# Minibinder variants against the methyltransferase RsmD

The target is 16S rRNA (guanine(966)-N(2))-methyltransferase RsmD from a Bacteroidota bacterium.

Target sequence: MGPHGMRIITGEWKGVRLAGGNFRDLRPLTDRIKESLFGILGDEVAGARVLDLYAGVGSFGLEALSRGAETVVFVERARPVAALLRKNLAKVRCDPGRYRILTLDVWQALTLLSEENEPFDIVFADPPFRKKVGAKMLEALSPVEITAPGTLVVLRHHKEENLPEEVPPFRLEREKRYGDSVVKFYRREGK

Starting binder: MFSAEDRELYRDQLRVVRIIGNEELERELQALEESQDPEGLDRLVERIRPAFEEAEERRRRRRR

Folding the sequences together gives this model.
């Protein structure tokens, strides 16, 4: 990651560099990883309601919007990072109706979102490296107000964290390893 | 003075505090809106986080 930013790979804003600021990111979502993840997501992105937990400067959610996601809710608790996220959204002149930023802790955000009953099609969760919150995260995403049958949860975690294949109503559909991290794709099954 | 971003933070935090039913924190937030004190808002947000965690733990216990 030579110059401090990431870029949008494909879609309406292809090639735009994202401001990264002075924040350290020990495991950035590199161009290679994003290309791989969105290749797997494929046609599911267009028209999707996306939840970007641990949004950072918006690398995942902005890519989703560029590829045709209907809306993204970005969750980023650190105000300086959320400011960079806002700068990136302004840089691409993203329609304010296509995004929402919650400057909340993820657990607070999920509680708030469960009151809104607008389930997401895709959820990206990239919690701090080596935290063992994967099962807790899937449990927190299980309310039907947050996810619906067919929702895909894309969860990045450290290769040493052991996550189960099933956390009902979610079932592991696919996983990919990228160095020391693993991205697991959990699908919410019916009911 | 609250910026647009401070108002968004205030709004979201107030909703969180109301969901967990913490009247003391709700009153403190409303006082900060009146005073338009961004540093006070930031400090209160740091106190709201553990109060939220405690309230969520109590809710989980009541389901048993």
């Amino acid at each position: 990651m030579g110059p401090h930013g990431m870029r949008i790979i494909t879609g309406e804003w292809k090639g735009v560099r994202l401001a990264g600021g002075n924040f350290r990111d020990l495991r950035p979502l590199t161009d290679r990883i994003k290309e791989s993840l969105f290749g797997i997501l494929g046609d599911e992105v267009a028209g999707a309601r996306v939840l970007d937990l641990y949004a950072g400067v918006g690398s995942f959610g902005l890519e989703a919007l560029s590829r045709g996601a209907e809306t993204v809710v970005f969750v980023e608790r650190a105000r300086p990072v959320a400011a960079l996220l806002r700068k990136n959204l302004a840089k691409v002149r993203c329609d304010p109706g296509r995004y929402r930023i919650l400057t909340l802790d993820v657990w607070q955000a999920l509680t708030l979102l469960s009151e809104e009953n607008e389930p997401f099609d895709i959820v990206f969760a990239d919690p701090p490296f080596r935290k063992k919150v994967g099962a807790k995260m899937l449990e927190a995403l299980s309310p039907v107000e947050i996810t619906a049958p067919g929702t895909l949860v894309v969860l990045r975690h450290h290769k040493e964290e052991n996550l189960p294949e099933e956390v009902p109503p979610f079932r592991l559909e696919r996983e990919k390893r990228y160095g020391d991290s693993v991205v697991k794709f959990y699908r919410r099954e019916g009911k | 003075m609250f910026s647009a971003e401070d108002r968004e933070l205030y709004r979201d935090q107030l909703r969180v505090v109301r969901i967990i039913g913490n009247e003391e924190l709700e009153r403190e937030l409303q006082a900060l809106e009146e005073s338009q004190d961004p540093e006070g808002l930031d400090r209160l947000v740091e106190r709201i986080r553990p109060a939220f965690e405690e309230a969520e733990e109590r809710r989980r216990r009541r389901r048993r």

None of these binders has been made or assayed, so all structures and binding effects are predictions.

## 1. L9D/R15N

In binder helix 1, L9 rests against target R79, while R15 touches target L112 and forms a salt bridge with E116, close to the like-charged R100. Predicted binding is reduced relative to the starting design. D9 pairs with target R79 and R86 and hydrogen-bonds to T103, but N15 only grazes L112. Losing the E116 bridge and nonpolar packing may outweigh the new polar contacts.

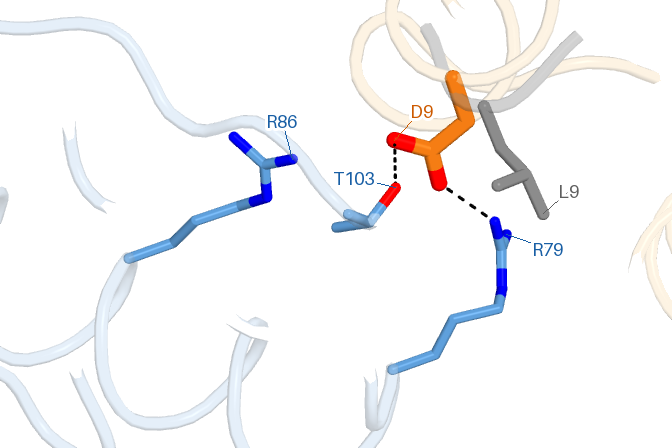
L9D beside target R79, R86 and T103, with the old side chain gray, the new one orange and target residues blue. In every panel, a dashed line is a polar contact in that particular model; the text follows the consensus of the predictions, so the two can differ.

## 2. D6F/R49E

Binder D6 forms a salt bridge with target R79, and R49, in helix 3, lies near the like-charged target R77. The mutant is predicted to destabilize the complex. E49 now pairs with R77, but F6 finds no lasting contact, so the lost R79 bridge may be worth more than the new one.

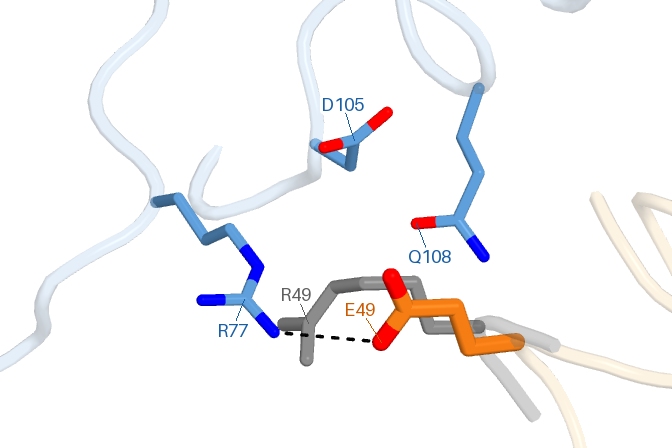
R49E with target R77, D105 and Q108.

## 3. R49L/F52W

Both changes fall in binder helix 3, where R49 neighbors target R77 and F52 lies against target W107, Q108 and T111. The predicted effect is strongly negative. L49 touches target D105 and Q108, while W52 keeps the old ring's partners and hydrogen-bonds to T111. These contacts do not explain the drop.

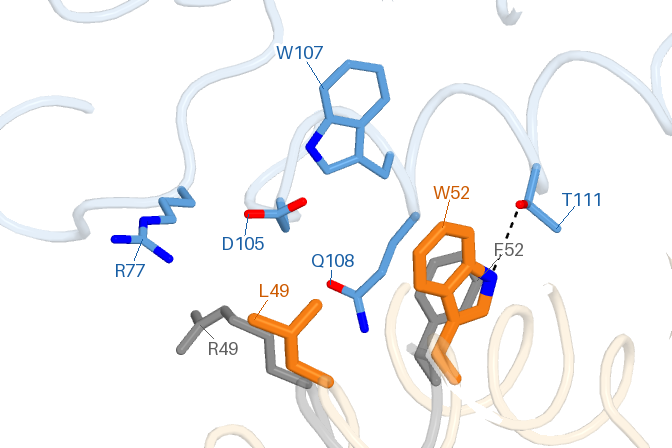
R49L and F52W with target R77, D105, W107, Q108 and T111.

## 4. E8R/D12N

Binder E8 pairs with target R86, and binder D12 touches target L104. Predicted binding is sharply reduced. N12 adds a hydrogen bond to target T103, but R8 puts a positive charge against R86. Repulsion is a likely cause, perhaps compounded by removing two acids from a helix that faces arginines.

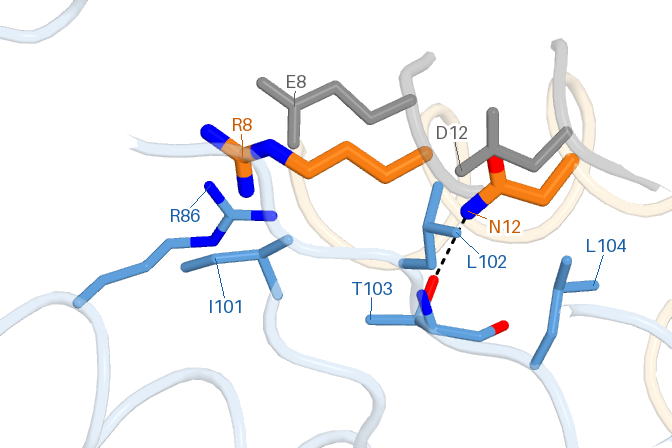
E8R and D12N near target R86, T103 and L104.

## 5. D6E/E8R

The binder acids D6 and E8 bridge to target R79 and R86, respectively. This pair of changes is predicted to destabilize the complex greatly. E6 keeps its charge yet hardly contacts R79, and R8 again meets R86. Both mutants containing E8R fare badly, which suggests charge repulsion, although neither isolates it.

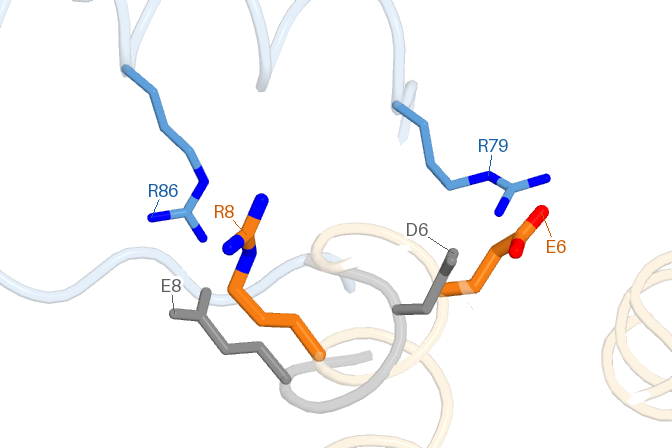
D6E and E8R with target R79 and R86.

## 6. I48T

I48, in binder helix 3, only brushes target Q108. With threonine here, the predicted effect is negative. T48 has no steady target partner, and binder F52 loses its packing against target W107 and T111. The larger, nonpolar isoleucine may help hold helix 3 in position.

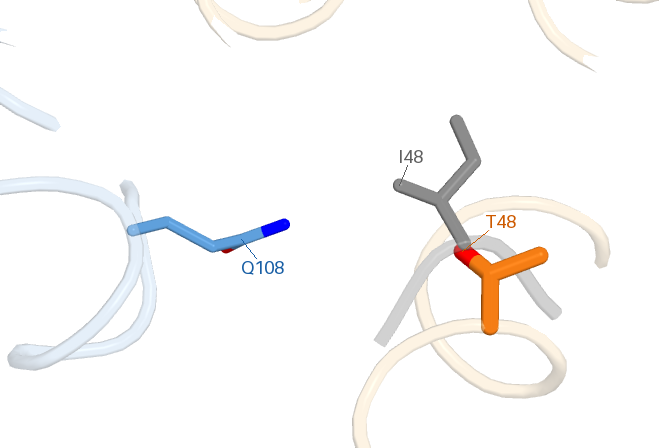
I48T beside target Q108.

## 7. R15H/D42Y

Binder R15 contacts target L112 and E116, while D42, in helix 3, forms a salt bridge with target R79. Predicted binding is reduced. H15 scarcely reaches L112 and loses E116. Y42 hydrogen-bonds to R79 and packs against it, but binder D6 and L9 lose that arginine. Weaker charge pairing at both sites probably contributes.

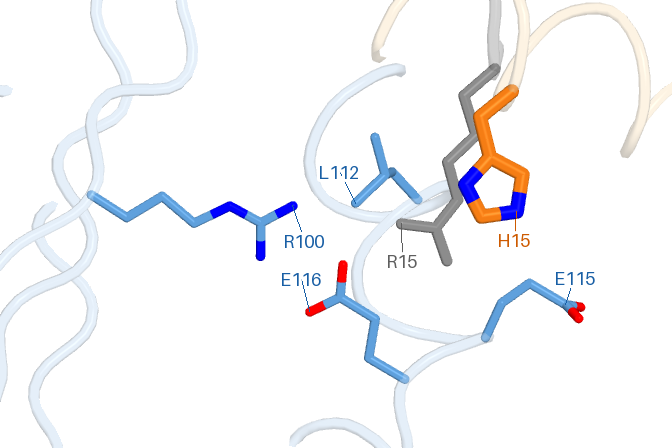
R15H with target R100, L112, E115 and E116.

## 8. L9I/A55W

Binder L9 leans on target R79, whereas A55, in helix 3, has no steady target contact. The mutant is predicted to stabilize the complex and replaces the starting design as the running best. I9 touches both R79 and target T103, W55 reaches target T111, and binder E5 gains salt bridges to R79 and R86. Added packing with no charge sacrificed plausibly helps, though either change could be responsible.

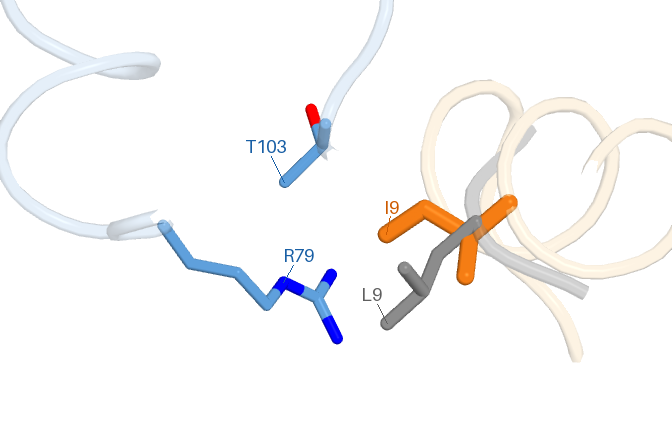
L9I with target R79 and T103.

## 9. D6E/V16F

In binder helix 1, D6 pairs with target R79, and V16 sits against target L104 and Q108. Here the predicted effect is strongly negative. E6 retains the bridge, while F16 leaves L104 and contacts Q108 and T111. The ring may be too bulky for the space valine fills, but a cost from E6 cannot be excluded.

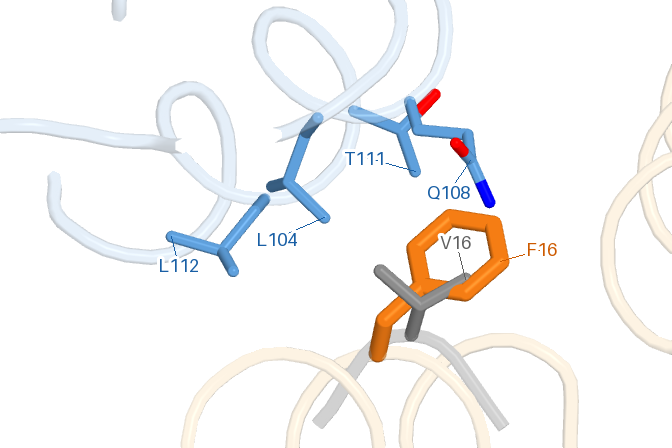
V16F among target L104, Q108, T111 and L112.

## 10. F52H

The ring of binder F52 contacts target W107, Q108 and T111. Predicted binding is improved, and H52 joins the running best. Histidine keeps those partners and adds a hydrogen bond to T111, although binder E5 loses target R86. A compact polar ring seems to suit this partly polar patch. W52 also bonded to T111 in mutant 3, so its bulk or the accompanying R49L may have hurt there.

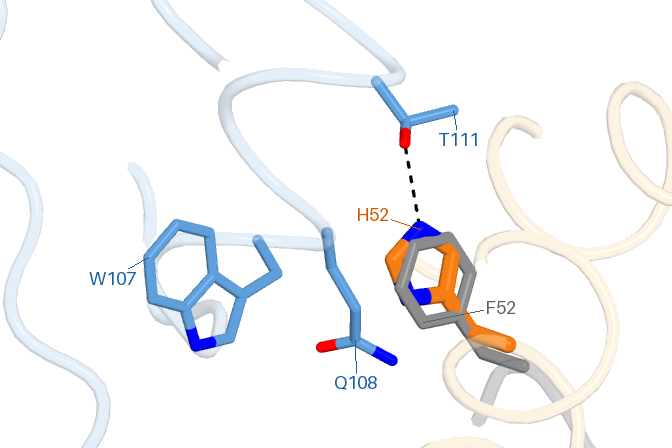
F52H against target W107, Q108 and T111.

## 11. D12Q/D42R

Binder D12 touches target L104, and binder D42 pairs with target R79. Together, the changes are predicted to destabilize the complex severely. Q12 hydrogen-bonds to the target backbone at I101 and T103 and packs against L102 and L104. R42, however, turns attraction to R79 into repulsion, the likelier source of the loss.

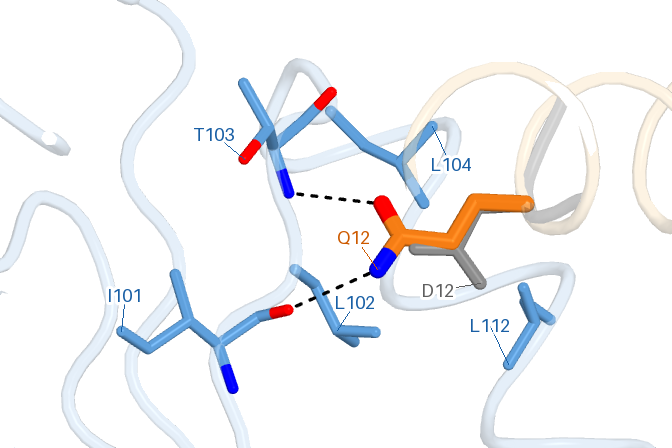
D12Q alongside target I101, L102, T103 and L104.

## 12. D12I/R49H

Binder D12 rests on target L104, while binder R49 sits near target R77. The predicted effect is negative. I12 packs against target L102 and L104, and H49 hydrogen-bonds to target R77, D105 and Q108. Meanwhile, binder I9 loses target T103 and binder Q13 loses L104, so a poorer fit of helix 1 may offset the gains.

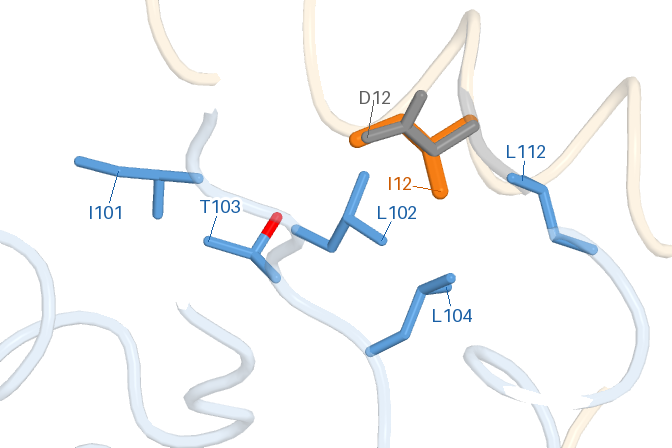
D12I with target I101, L102, T103 and L104.

## 13. Q13N/R15V

Binder Q13 contacts target L104, and binder R15 touches target L112 while bridging to E116. Shortening both side chains reduces predicted binding. N13 only skims L104 and Q108, and V15 keeps L112 but cannot pair with E116. Every replacement of R15 so far loses this bridge, suggesting that it matters, though each comes with a second change.

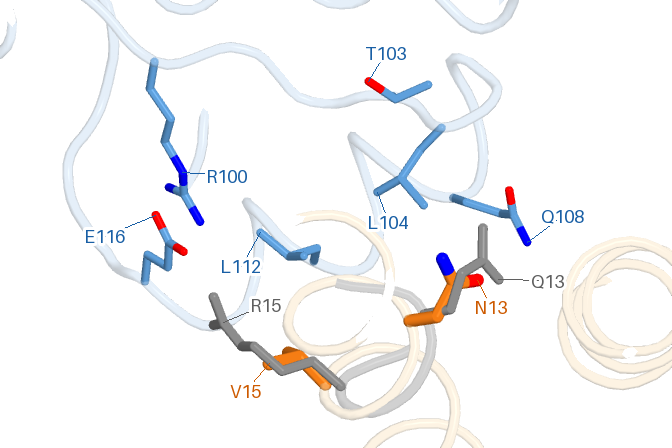
Q13N and R15V with target L104, Q108, L112 and E116.

## 14. D12Q/V16I

Binder D12 and V16 both touch target L104, and V16 also meets Q108. Predicted binding is essentially unchanged, so the running best stays. Q12 again bonds to the target backbone at I101 and T103, but I16 and binder Q13 both lose L104. The gains and losses may cancel.

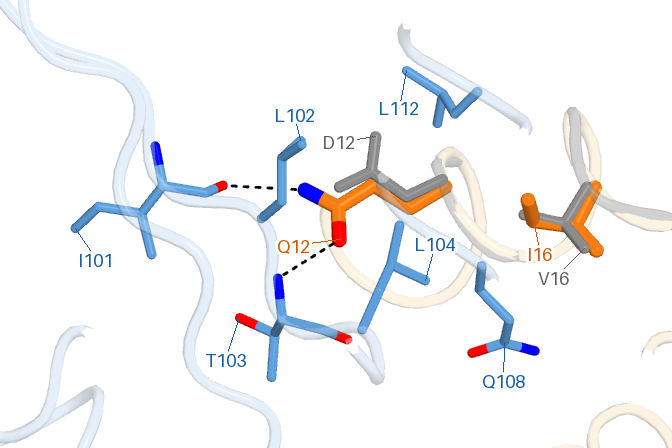
D12Q and V16I near target I101, T103, L104 and Q108.

## 15. D12Q/E56D

Binder D12 lies against target L104, and E56, in helix 3, hydrogen-bonds to target T111. The predicted effect is positive, and both changes enter the running best. Q12 bonds to the backbone of target I101 and T103 and contacts L102 and L104, while binder Q13 gains a hydrogen bond to target Q108. D56 makes only glancing contact with target W107 and T111. Glutamine's longer reach to the backbone is the likelier benefit, although no mutant tests it alone.

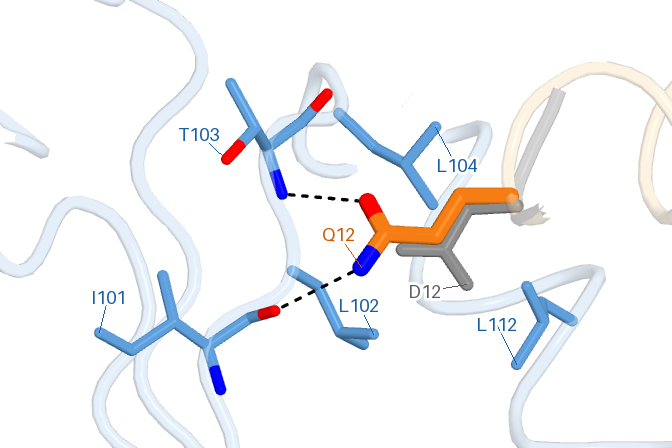
D12Q beside target I101, L102, T103 and L104.

## 16. E5Q/E8Q

In the running best, E5 bridges to target R79 and R86, while E8 has no steady target partner. Neutralizing both is predicted to destabilize the complex. Q5 merely rests against R79, and Q8 hydrogen-bonds to R86. Neutral amides probably cannot replace the attraction of acids to these arginines.

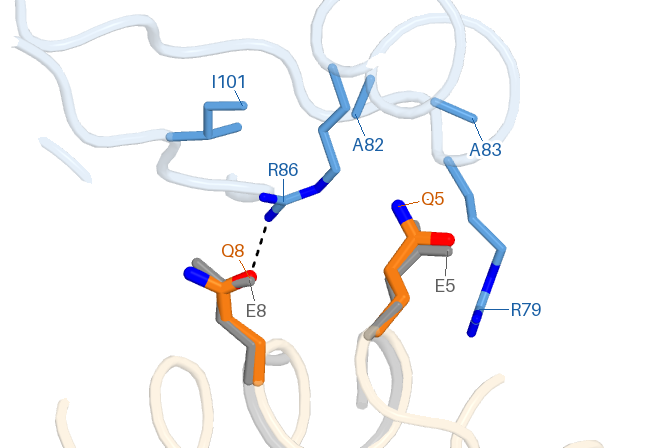
E5Q and E8Q with target R79, A82, A83 and R86.

## 17. H52F

Binder H52 packs against target W107, Q108 and T111, with hydrogen bonds to T111 and the W107 backbone. Restoring phenylalanine reduces predicted binding, so H52 stays. F52 keeps the packing but makes neither bond. Binder Q13 also loses its bond to Q108, and binder R49 its salt bridge to target D105. As in mutant 10, the ring's hydrogen bonding appears to matter.

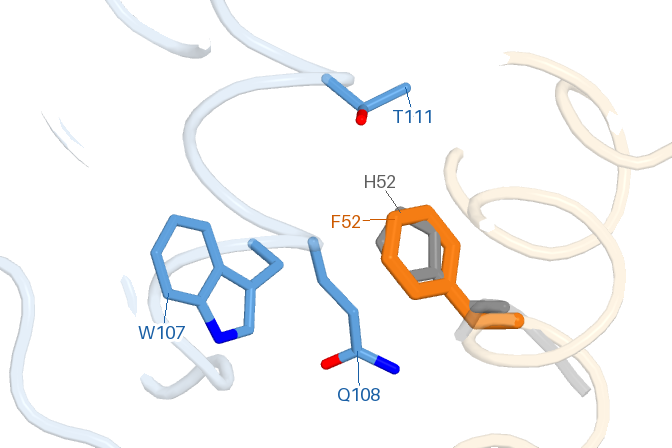
H52F with target W107, Q108 and T111.

## The best design and what the target favors

The overall best is mutant 15, which carries L9I/D12Q/F52H/A55W/E56D. Its predicted binding is greatly improved over the start, and its interface is modelled with confidence.

Final binder: MFSAEDREIYRQQLRVVRIIGNEELERELQALEESQDPEGLDRLVERIRPAHEEWDERRRRRRR

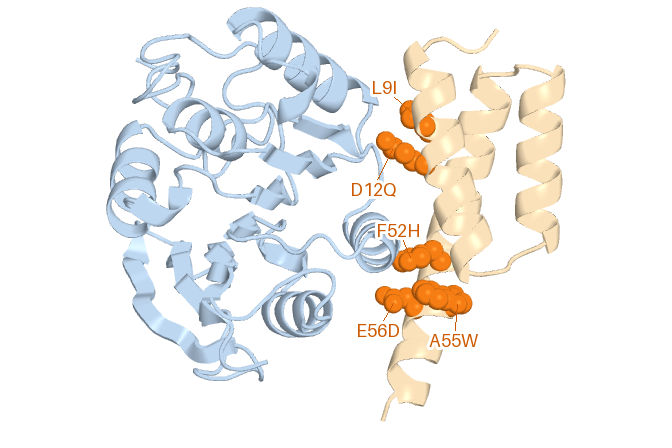
The final complex, with the target pale blue, the binder pale orange and side chains that differ from the start as orange spheres.

The predictions favor a binder that engages the target through helices 1 and 3, with acids facing the target's arginines: E5 pairs with R79 and R86, and D6 and D42 with R79. Along helix 1, they favor aliphatic side chains of modest size at positions 9 and 16, a glutamine at 12 to reach the backbone of target I101 and T103, and a long, positive arginine at 15 to reach target E116. Binder I19 adds packing against target T111 and E115, though it is never varied.

On helix 3, the best-supported choices are histidine at 52, which both packs and hydrogen-bonds around target W107 and T111, and isoleucine over threonine at 48. Binder W55 extends the packing at T111, and binder R49 pairs with target D105 despite the nearby R77.

The predictions disfavor mutants with arginine at binder position 8 or 42, phenylalanine at 16, a shorter residue at 15, neutral amides at both 5 and 8, or R49L/F52W. These warnings come from paired changes, so each residue's share is uncertain. Across the series, new contacts often fail to improve predicted binding when an existing salt bridge or packing contact is lost along the way.